A tryptophan on a helix is the landmark of this site, with arginines and lysines nearby and a loop phenylalanine farther along. The target is a TPR repeat protein from Hahella, and the binder is an antibody Fv. No design here has been made or tested: structures and binding effects alike are computed.

Target sequence: MSSGIALPFFDEIHQLALDIVNASAEGDTKALWRSYQELRALCENNEFTPRNHPFQWEALADFTCDNQQALKIYRKALQFATEQNLVDYAASITFAMGSRLYDDGELDAARELLLQANELAKSTNDLELRREISVLLLACCE

Starting binder: VH: EVQLQQSGPELVKPGASVKMSCKASGYTFTDDRMHWVKQKPGQGLEWIGYIVPRADVTKYNEKFKGKATLTSDKSSSTAYMELSSLTSEDSAVYYCARGRVFDYWGQGTLVTVSA VL: DIVMTQSPATLSVTPGDRVSLSCRASQSIMMDIHWYRQKSHESPRLLIKYAFDLISGIPSRFSGSGSGSDFTLSINSVEPEDVGVYYCQNDFEEPLTFGSGTKLEIK

Backbone model:
């Protein structure tokens, strides 16, 4: 997008994401878990404030290892994206949910979500997301 | 330093209601949720629910719906719990506890329900 | 509801002993478990959050371990001030639930 709109807590979440990735690469499970819990606390402490934003919850879900817990968090993120009319985030979140279901072998459910993500993405300029959705949709058909 | 100061002990009759308070200091009251926990004499801990003072959002353990009512007053940094239709099963110490992980606890409010 | 089962119910020890307190969840809760100590006539005090993360101001003789459904709180060398009841707590999903406690006492 052409404008530099600052997302609430972007710098904090970006740093926590880097900390999680670096801890994972070093095999430092305790550091990974601490950074994940800080990210979760940031989301939860902010949930009922005007600074709450679906990107925060999407990031938390992206780093959640347990697929069922991740899907629960993605559903919350999708609710916020829908309430705030943020189609780009709704498409991204729905794709992430479909990807998690695909990884779990739930191909029919994954396809349904990926079709929804595809429809949402049509109203966006995110060509890379639209390509990723198409690739995974084809995988679900076989 | 964070402190949670709870109201004093209550001796109440069956069927009555009681409202207790938890006054917070040492942090921004609206930045964190406040939990309430029950402990019957000589027994373990039971989670009642929480309030989010910034938005007046509450969440209750199903066992305490209809029994406990959580409110807060942002201007005085005070959380409240009201217990209704008291019975002897409600005789306990009640704690307030701050945060996602209960890192600070009040000193407890003893409620005794006696005929 | 997630049931947290603590064992033993009572543990009698001599100062200097290494002790381990067990907590088992009825399902996997990942690392969403916290440990508290309650001394006689006091409110509970948080010792360890998220299975292993020691709270500032708690002595280093305390440690936590485990993941999934089986968790342990260890005290490397018990001191007389460690007497009290220890509770584990589920933070994985609501309702938040506590174990029944392990009472630690000195012989």
């Amino acid at each position: 997008m052409s404008s530099g709109i600052a997302l609430p807590f972007f710098d904090e979440i970006h740093q926590l994401a880097l900390d999680i990735v670096n801890a994972s690469a070093e095999g430092d499970t305790k550091a990974l878990w601490r950074s994940y819990q800080e990210l979760r606390a940031l989301c939860e402490n902010n949930e009922f404030t005007p600074r709450n934003h679906p990107f925060q919850w999407e990031a938390l879900a992206d780093f959640t290892c347990d697929n069922q817990q991740a899907l629960k968090i993605y559903r919350k993120a999708l609710q916020f994206a829908t309430e705030q009319n943020l189609v780009d985030y709704a498409a991204s979140i729905t794709f992430a949910m479909g990807s998690r279901l695909y990884d779990d072998g739930e191909l029919d459910a994954a396809r349904e979500l990926l079709l929804q993500a595809n429809e949402l993405a049509k109203s966006t300029n995110d060509l890379e997301l639209r390509r990723e959705i198409s690739v995974l949709l084809l995988a679900c058909c076989e | 330093e964070v402190q949670l100061q709870q109201s004093g002990p209550e001796l109440v009759k069956p069927g009555a209601s009681v409202k207790m308070s938890c006054k917070a200091s040492g942090y921004t009251f609206t930045d964190d949720r406040m939990h309430w926990v029950k402990q019957k004499p000589g027994q373990g801990l039971e989670w009642i629910g929480y309030i989010v003072p910034r938005a007046d959002v509450t969440k209750y353990n199903e066992k305490f719906k209809g029994k406990a009512t959580l409110t807060s007053d942002k201007s005085s940094s005070t959380a409240y719990m009201e217990l209704s239709s008291l019975t002897s099963e409600d005789s306990a110490v009640y704690y307030c506890a701050r945060g996602r992980v209960f890192d600070y606890w009040g000193q407890g409010t003893l409620v005794t329900v006696s005929a | 509801d997630i049931v947290m089962t603590q064992s033993p119910a009572t543990l009698s020890v001599t100062p200097g002993d290494r002790v381990s307190l067990s907590c088992r969840a009825s399902q996997s809760i990942m690392m969403d478990i916290h440990w508290y100590r309650q001394k006689s006539h006091e409110s509970p005090r948080l010792l360890i959050k998220y299975a292993f993360d020691l709270i500032s101001g708690i002595p280093s003789r305390f440690s936590g371990s485990g993941s999934g459904s089986d968790f342990t709180l260890s005290i490397n060398s018990v001191e007389p001030e460690d007497v009290g009841v220890y509770y584990c707590q589920n933070d994985f999903e609501e309702p938040l639930t506590f174990g029944s406690g392990t009472k630690l006492e000195i012989k």

HC and LC mark the binder's heavy and light chains, each numbered sequentially, and residues without a chain label belong to the target. At the outset, LC M30, LC M31 and LC F52 lie against that tryptophan, W33, while HC CDR2 covers F48. The best design so far serves as the parent sequence.

The HC D31E + HC R100Y + LC Y50F variant has a lower estimated affinity than the parent sequence. It removes the salt bridge from HC R100 to E44 and the hydroxyl of LC Y50, which hydrogen-bonds to Q37, whereas HC D31 only grazes N45. Either loss could matter, but the variant cannot be placed reliably on the target.

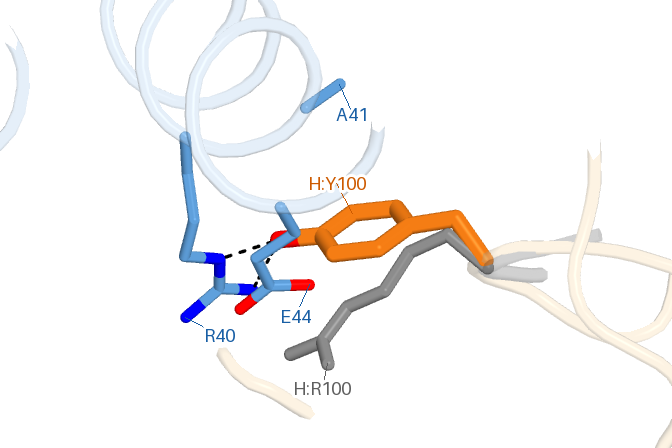
HC R100Y near R40, A41 and E44, with the old side chain gray, the new one orange and target residues blue. Dashes in these pictures mark polar contacts in a single prediction; the discussion ignores those that don't recur across predictions.

The binder is changed by HC V52N + HC V57E + LC Y50F, and predicted binding is impaired. Both valines rest on F48, and polar replacements probably suit its ring poorly. With LC Y50 also changed and no dependable model of the complex, that remains an inference.

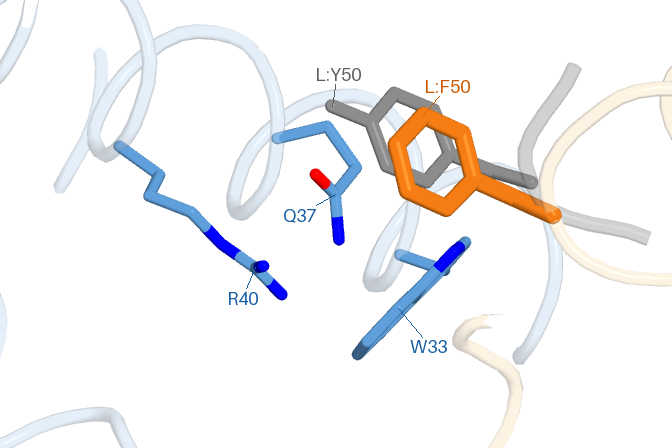
LC Y50F with target W33, Q37 and R40.

For HC D31G + LC D91E, predicted affinity is essentially unaltered. Before and after, HC 31 just brushes N45 and LC 91 just brushes R40, so both seem peripheral. Neither mutation is kept.

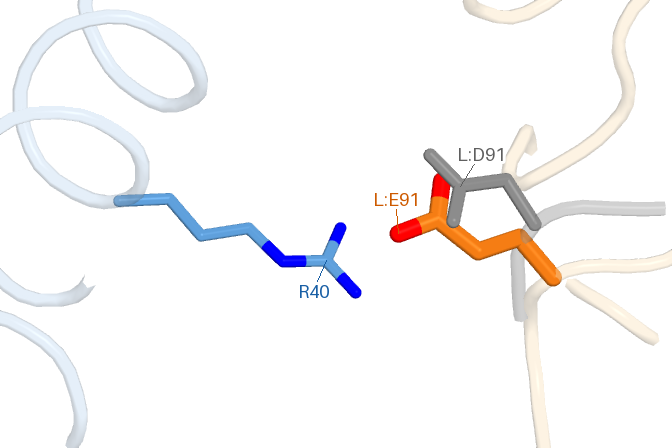
LC D91E beside target R40.

The LC M31F design is estimated to bind more tightly than the parent sequence. Methionine meets W33, but phenylalanine also reaches T29, and across the interface HC R54 gains contact with F48. A rigid aromatic ring plausibly covers the tryptophan better than a flexible chain does. This becomes the parent sequence.

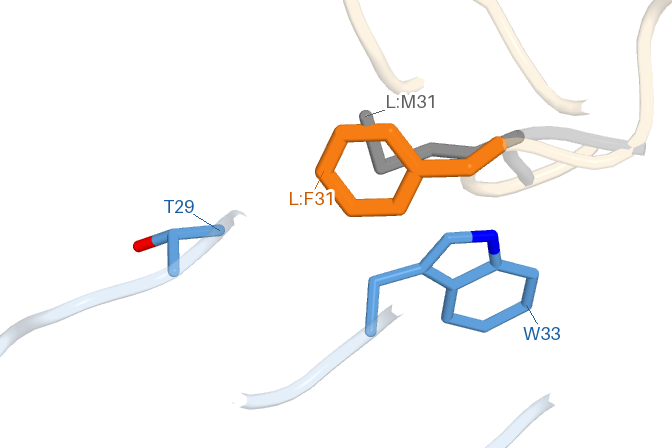
LC M31F with target T29 and W33.

Introducing LC F31L + LC D32S weakens computed binding. Leucine keeps W33 but loses T29, while serine gives up the aspartate's salt bridge to R40 and most of its contact with W33. A regained hydrogen bond from LC Y50 to Q37 apparently cannot offset these losses.

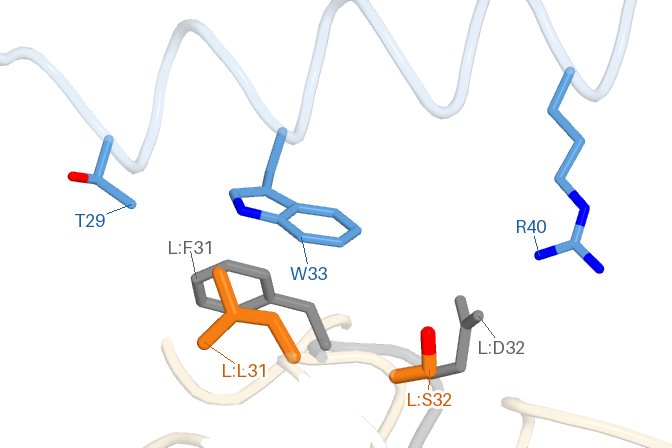
LC F31L + LC D32S with target T29, W33 and R40.

With HC V57I, predicted affinity is severely compromised. Valine sits against F48, and adding a single methylene leaves no credible bound arrangement. Since isoleucine is just as hydrophobic, the likely difficulty is a tight fit.

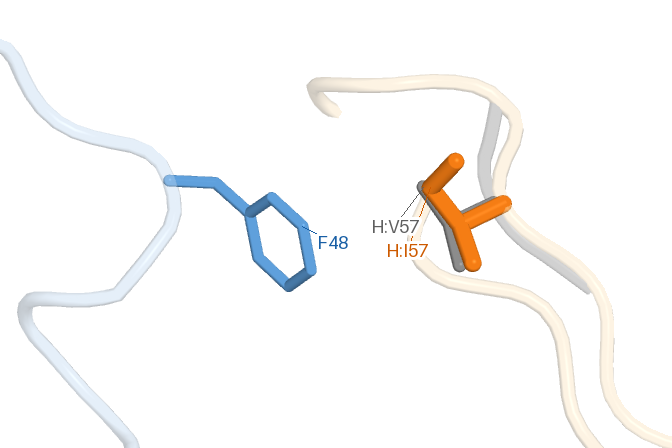
HC V57I beside target F48, with the variant laid onto the earlier design's pose.

The estimated affinity of HC V52I + LC Y50V + LC F52T falls far below that of the parent sequence. It enlarges another valine at F48 and removes two rings, LC Y50 from W33 and Q37, and LC F52 from K30, W33 and R34. Crowding or lost packing could be responsible, but the new contacts cannot be resolved.

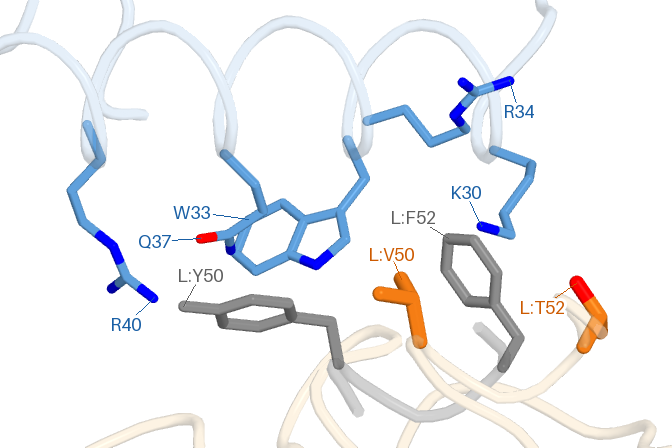
LC Y50V + LC F52T with target K30, W33, R34, Q37 and R40.

When the binder takes LC F31W + LC D32Y, modelled binding suffers badly. Both positions already touch W33, so larger rings may not fit, and tyrosine cannot replace the charge pairing with R40. The prediction settles on no clear complex.

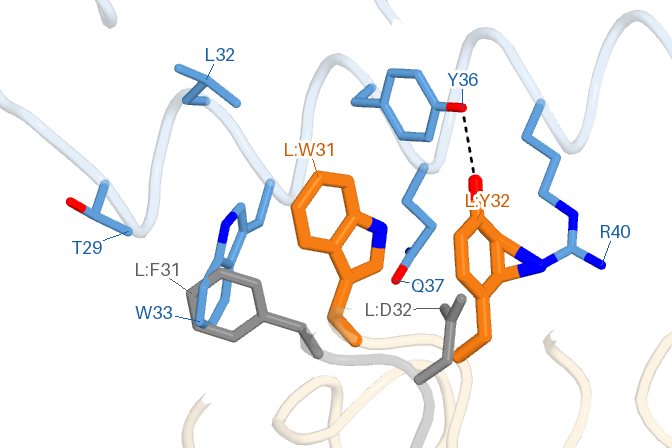
LC F31W + LC D32Y with target T29, L32, W33, Y36, Q37 and R40.

For HC R33S, expected affinity is heavily reduced, and the binder's placement becomes uncertain. The arginine has no steady target contact, so contacts do not explain this. It may support the neighboring loops or supply useful charge near the target's acidic residues.

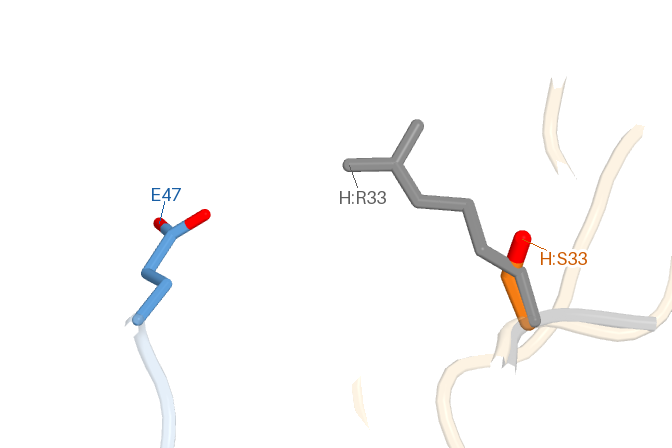
HC R33S near target E47, with the variant laid onto the earlier design's pose.

The HC R100I + LC D32S + LC F52A variant is estimated to bind far less tightly than the parent sequence. It strips out the salt bridges to E44 and R40 along with the ring lying on K30, W33 and R34. No trustworthy complex emerges, and the cost cannot be divided among the mutations.

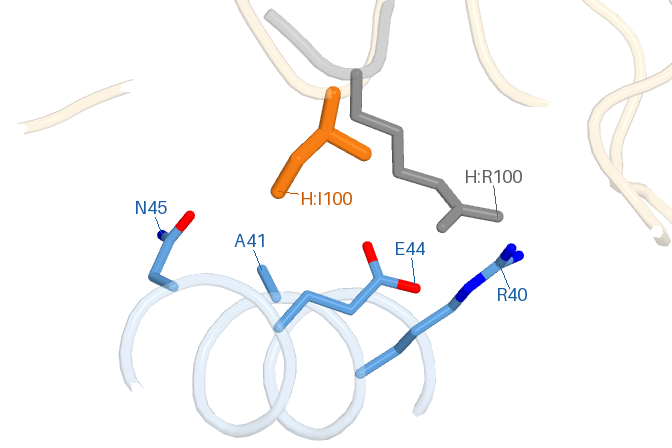
HC R100I with target R40, A41, E44 and N45.

The binder receives LC M30E + LC E93D, and predicted binding is enhanced. Glutamate still leans on W33 as methionine did, the shorter acid at LC 93 keeps the salt bridge to K72, and LC Y50 recovers its hydrogen bond to Q37. Extra negative charge may suit this basic surface, though neither mutation is isolated. Both enter the parent sequence.

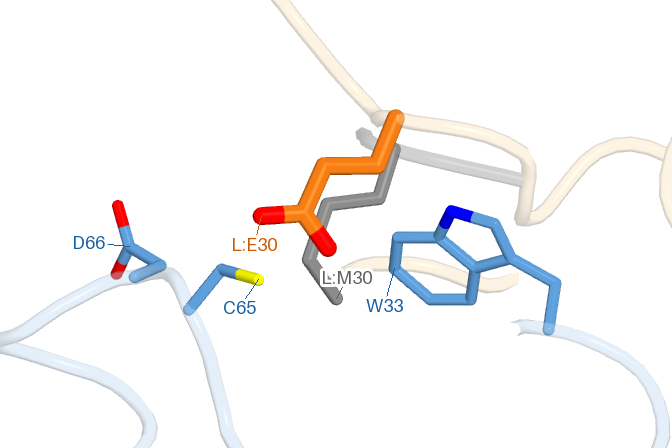
LC M30E with target W33, C65 and D66.

With HC D32E + LC Y50G, computed affinity is compromised. Glycine loses the tyrosine's packing and hydrogen bond at Q37, retaining only a faint touch on W33. That is the visible loss, but HC 32, which makes no steady contact in either form, could act indirectly.

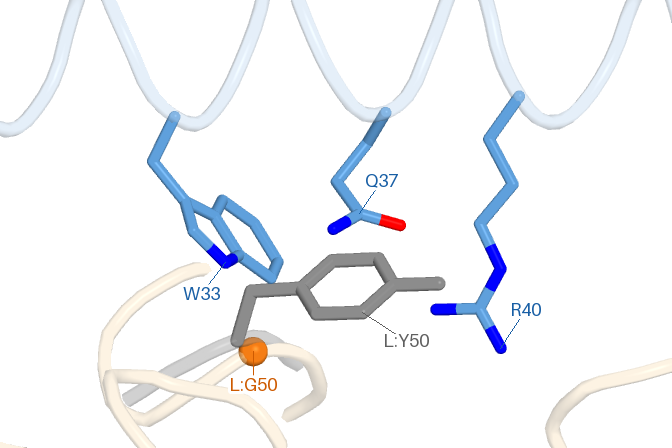
LC Y50G with target W33, Q37 and R40.

The HC V101P + HC F102L + LC Y50G design has a higher estimated affinity than the parent sequence. Glycine again forfeits the hydrogen bond and only skims W33 and Q37, while LC D32 gains packing against W33. Neither HC position steadily touches the target, so they may work by reshaping HC CDR3. The effect of LC Y50G seems to depend on its companions, and all three mutations are carried forward.

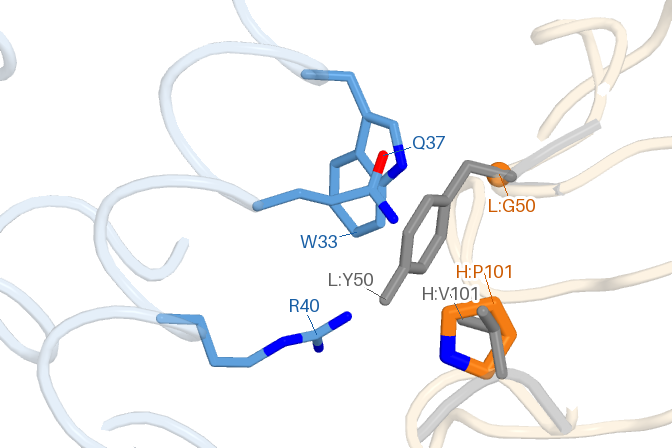
LC Y50G + HC V101P with target W33, Q37 and R40.

Applying LC F31G + LC G50Y + LC D53N sharply impairs predicted binding, leaving no reliable placement. The ring at LC 31 is lost from W33, and neutral asparagine cannot keep the salt bridge from LC D53 to R34. Restoring the tyrosine does not rescue the design, and its own effect here is unknown.

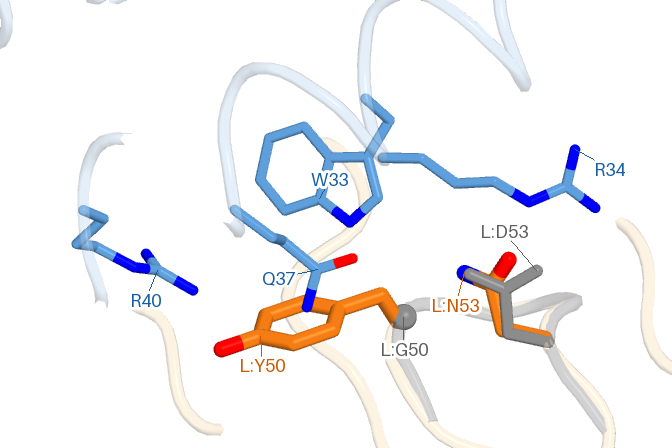
LC G50Y + LC D53N with target W33, R34, Q37 and R40, the variant laid onto the earlier design's pose.

For HC R54K + LC D32S + LC F52D, expected affinity is greatly diminished. New polar contacts do form: serine hydrogen-bonds to W33, and both LC D52 and LC D53 pair with K30. However, the R40 salt bridge and the ring's packing disappear, and the new lysine keeps T49 but loses F48. HC R100 also stops packing against E44, while LC E30 and LC F92 lose D66. The new bonds appear to be a poor trade for so much contact.

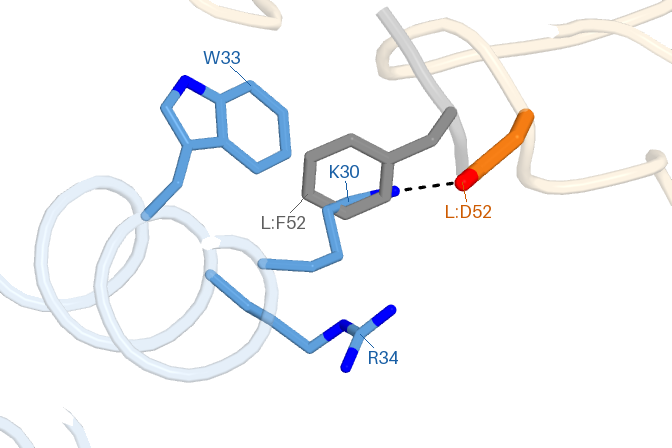
LC F52D with target K30, W33 and R34.

The LC F52P variant's estimated affinity is far lower than that of the parent sequence. Proline keeps K30 but reaches neither W33 nor R34, and a new salt bridge from HC R33 to E44 does not compensate. This single mutation points to the value of the phenylalanine ring, although proline may also distort the loop.

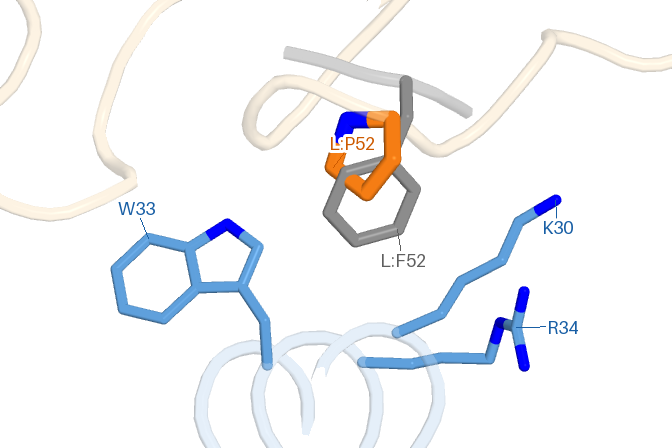
LC F52P with target K30, W33 and R34.

The best design overall carries HC V101P + HC F102L + LC M30E + LC M31F + LC Y50G + LC E93D. It is predicted to bind far better than the starting binder, with a confidently modelled interface.

Final binder: VH: EVQLQQSGPELVKPGASVKMSCKASGYTFTDDRMHWVKQKPGQGLEWIGYIVPRADVTKYNEKFKGKATLTSDKSSSTAYMELSSLTSEDSAVYYCARGRPLDYWGQGTLVTVSA VL: DIVMTQSPATLSVTPGDRVSLSCRASQSIEFDIHWYRQKSHESPRLLIKGAFDLISGIPSRFSGSGSGSDFTLSINSVEPEDVGVYYCQNDFDEPLTFGSGTKLEIK

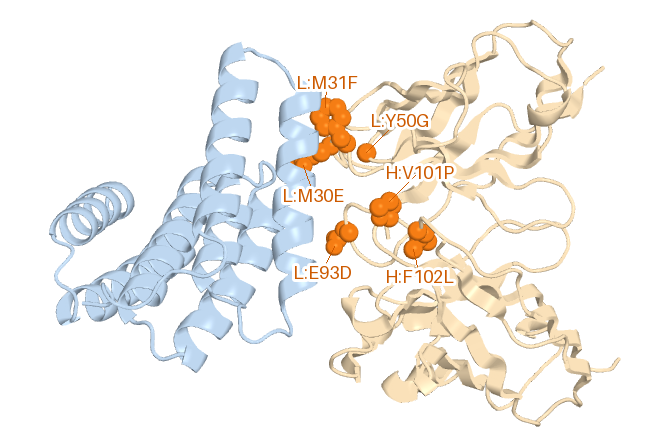
The whole final complex, with the target pale blue, the binder pale orange and side chains that differ from the start as orange spheres.

The predictions favor aromatic cover for W33, with phenylalanine at LC 31 and at LC 52, which also spans K30 and R34. Around it they favor acids: LC D32 for R40, LC D53 for R34, LC D93 for K72, and LC E30, which in the final model hydrogen-bonds to the backbone of D66. LC F92 adds packing on D66 and Q69. On the heavy chain, HC R100 pairs with E44 despite the nearby like charge of R40, and F48 is cradled by the small hydrophobic HC V52, HC A55 and HC V57, together with HC R54. Many of these preferences rest on retained contacts or combined mutations. Tyrosine at LC 50 is dispensable alongside HC P101 and HC L102.

The clearest predicted hazards, each shown by a single mutation, are isoleucine at HC 57, proline at LC 52 and serine in place of HC R33. Combined mutations also argue against polar replacements for the valines at F48, larger rings at LC 31 and LC 32, and neutralizing the acids that face R40 and R34.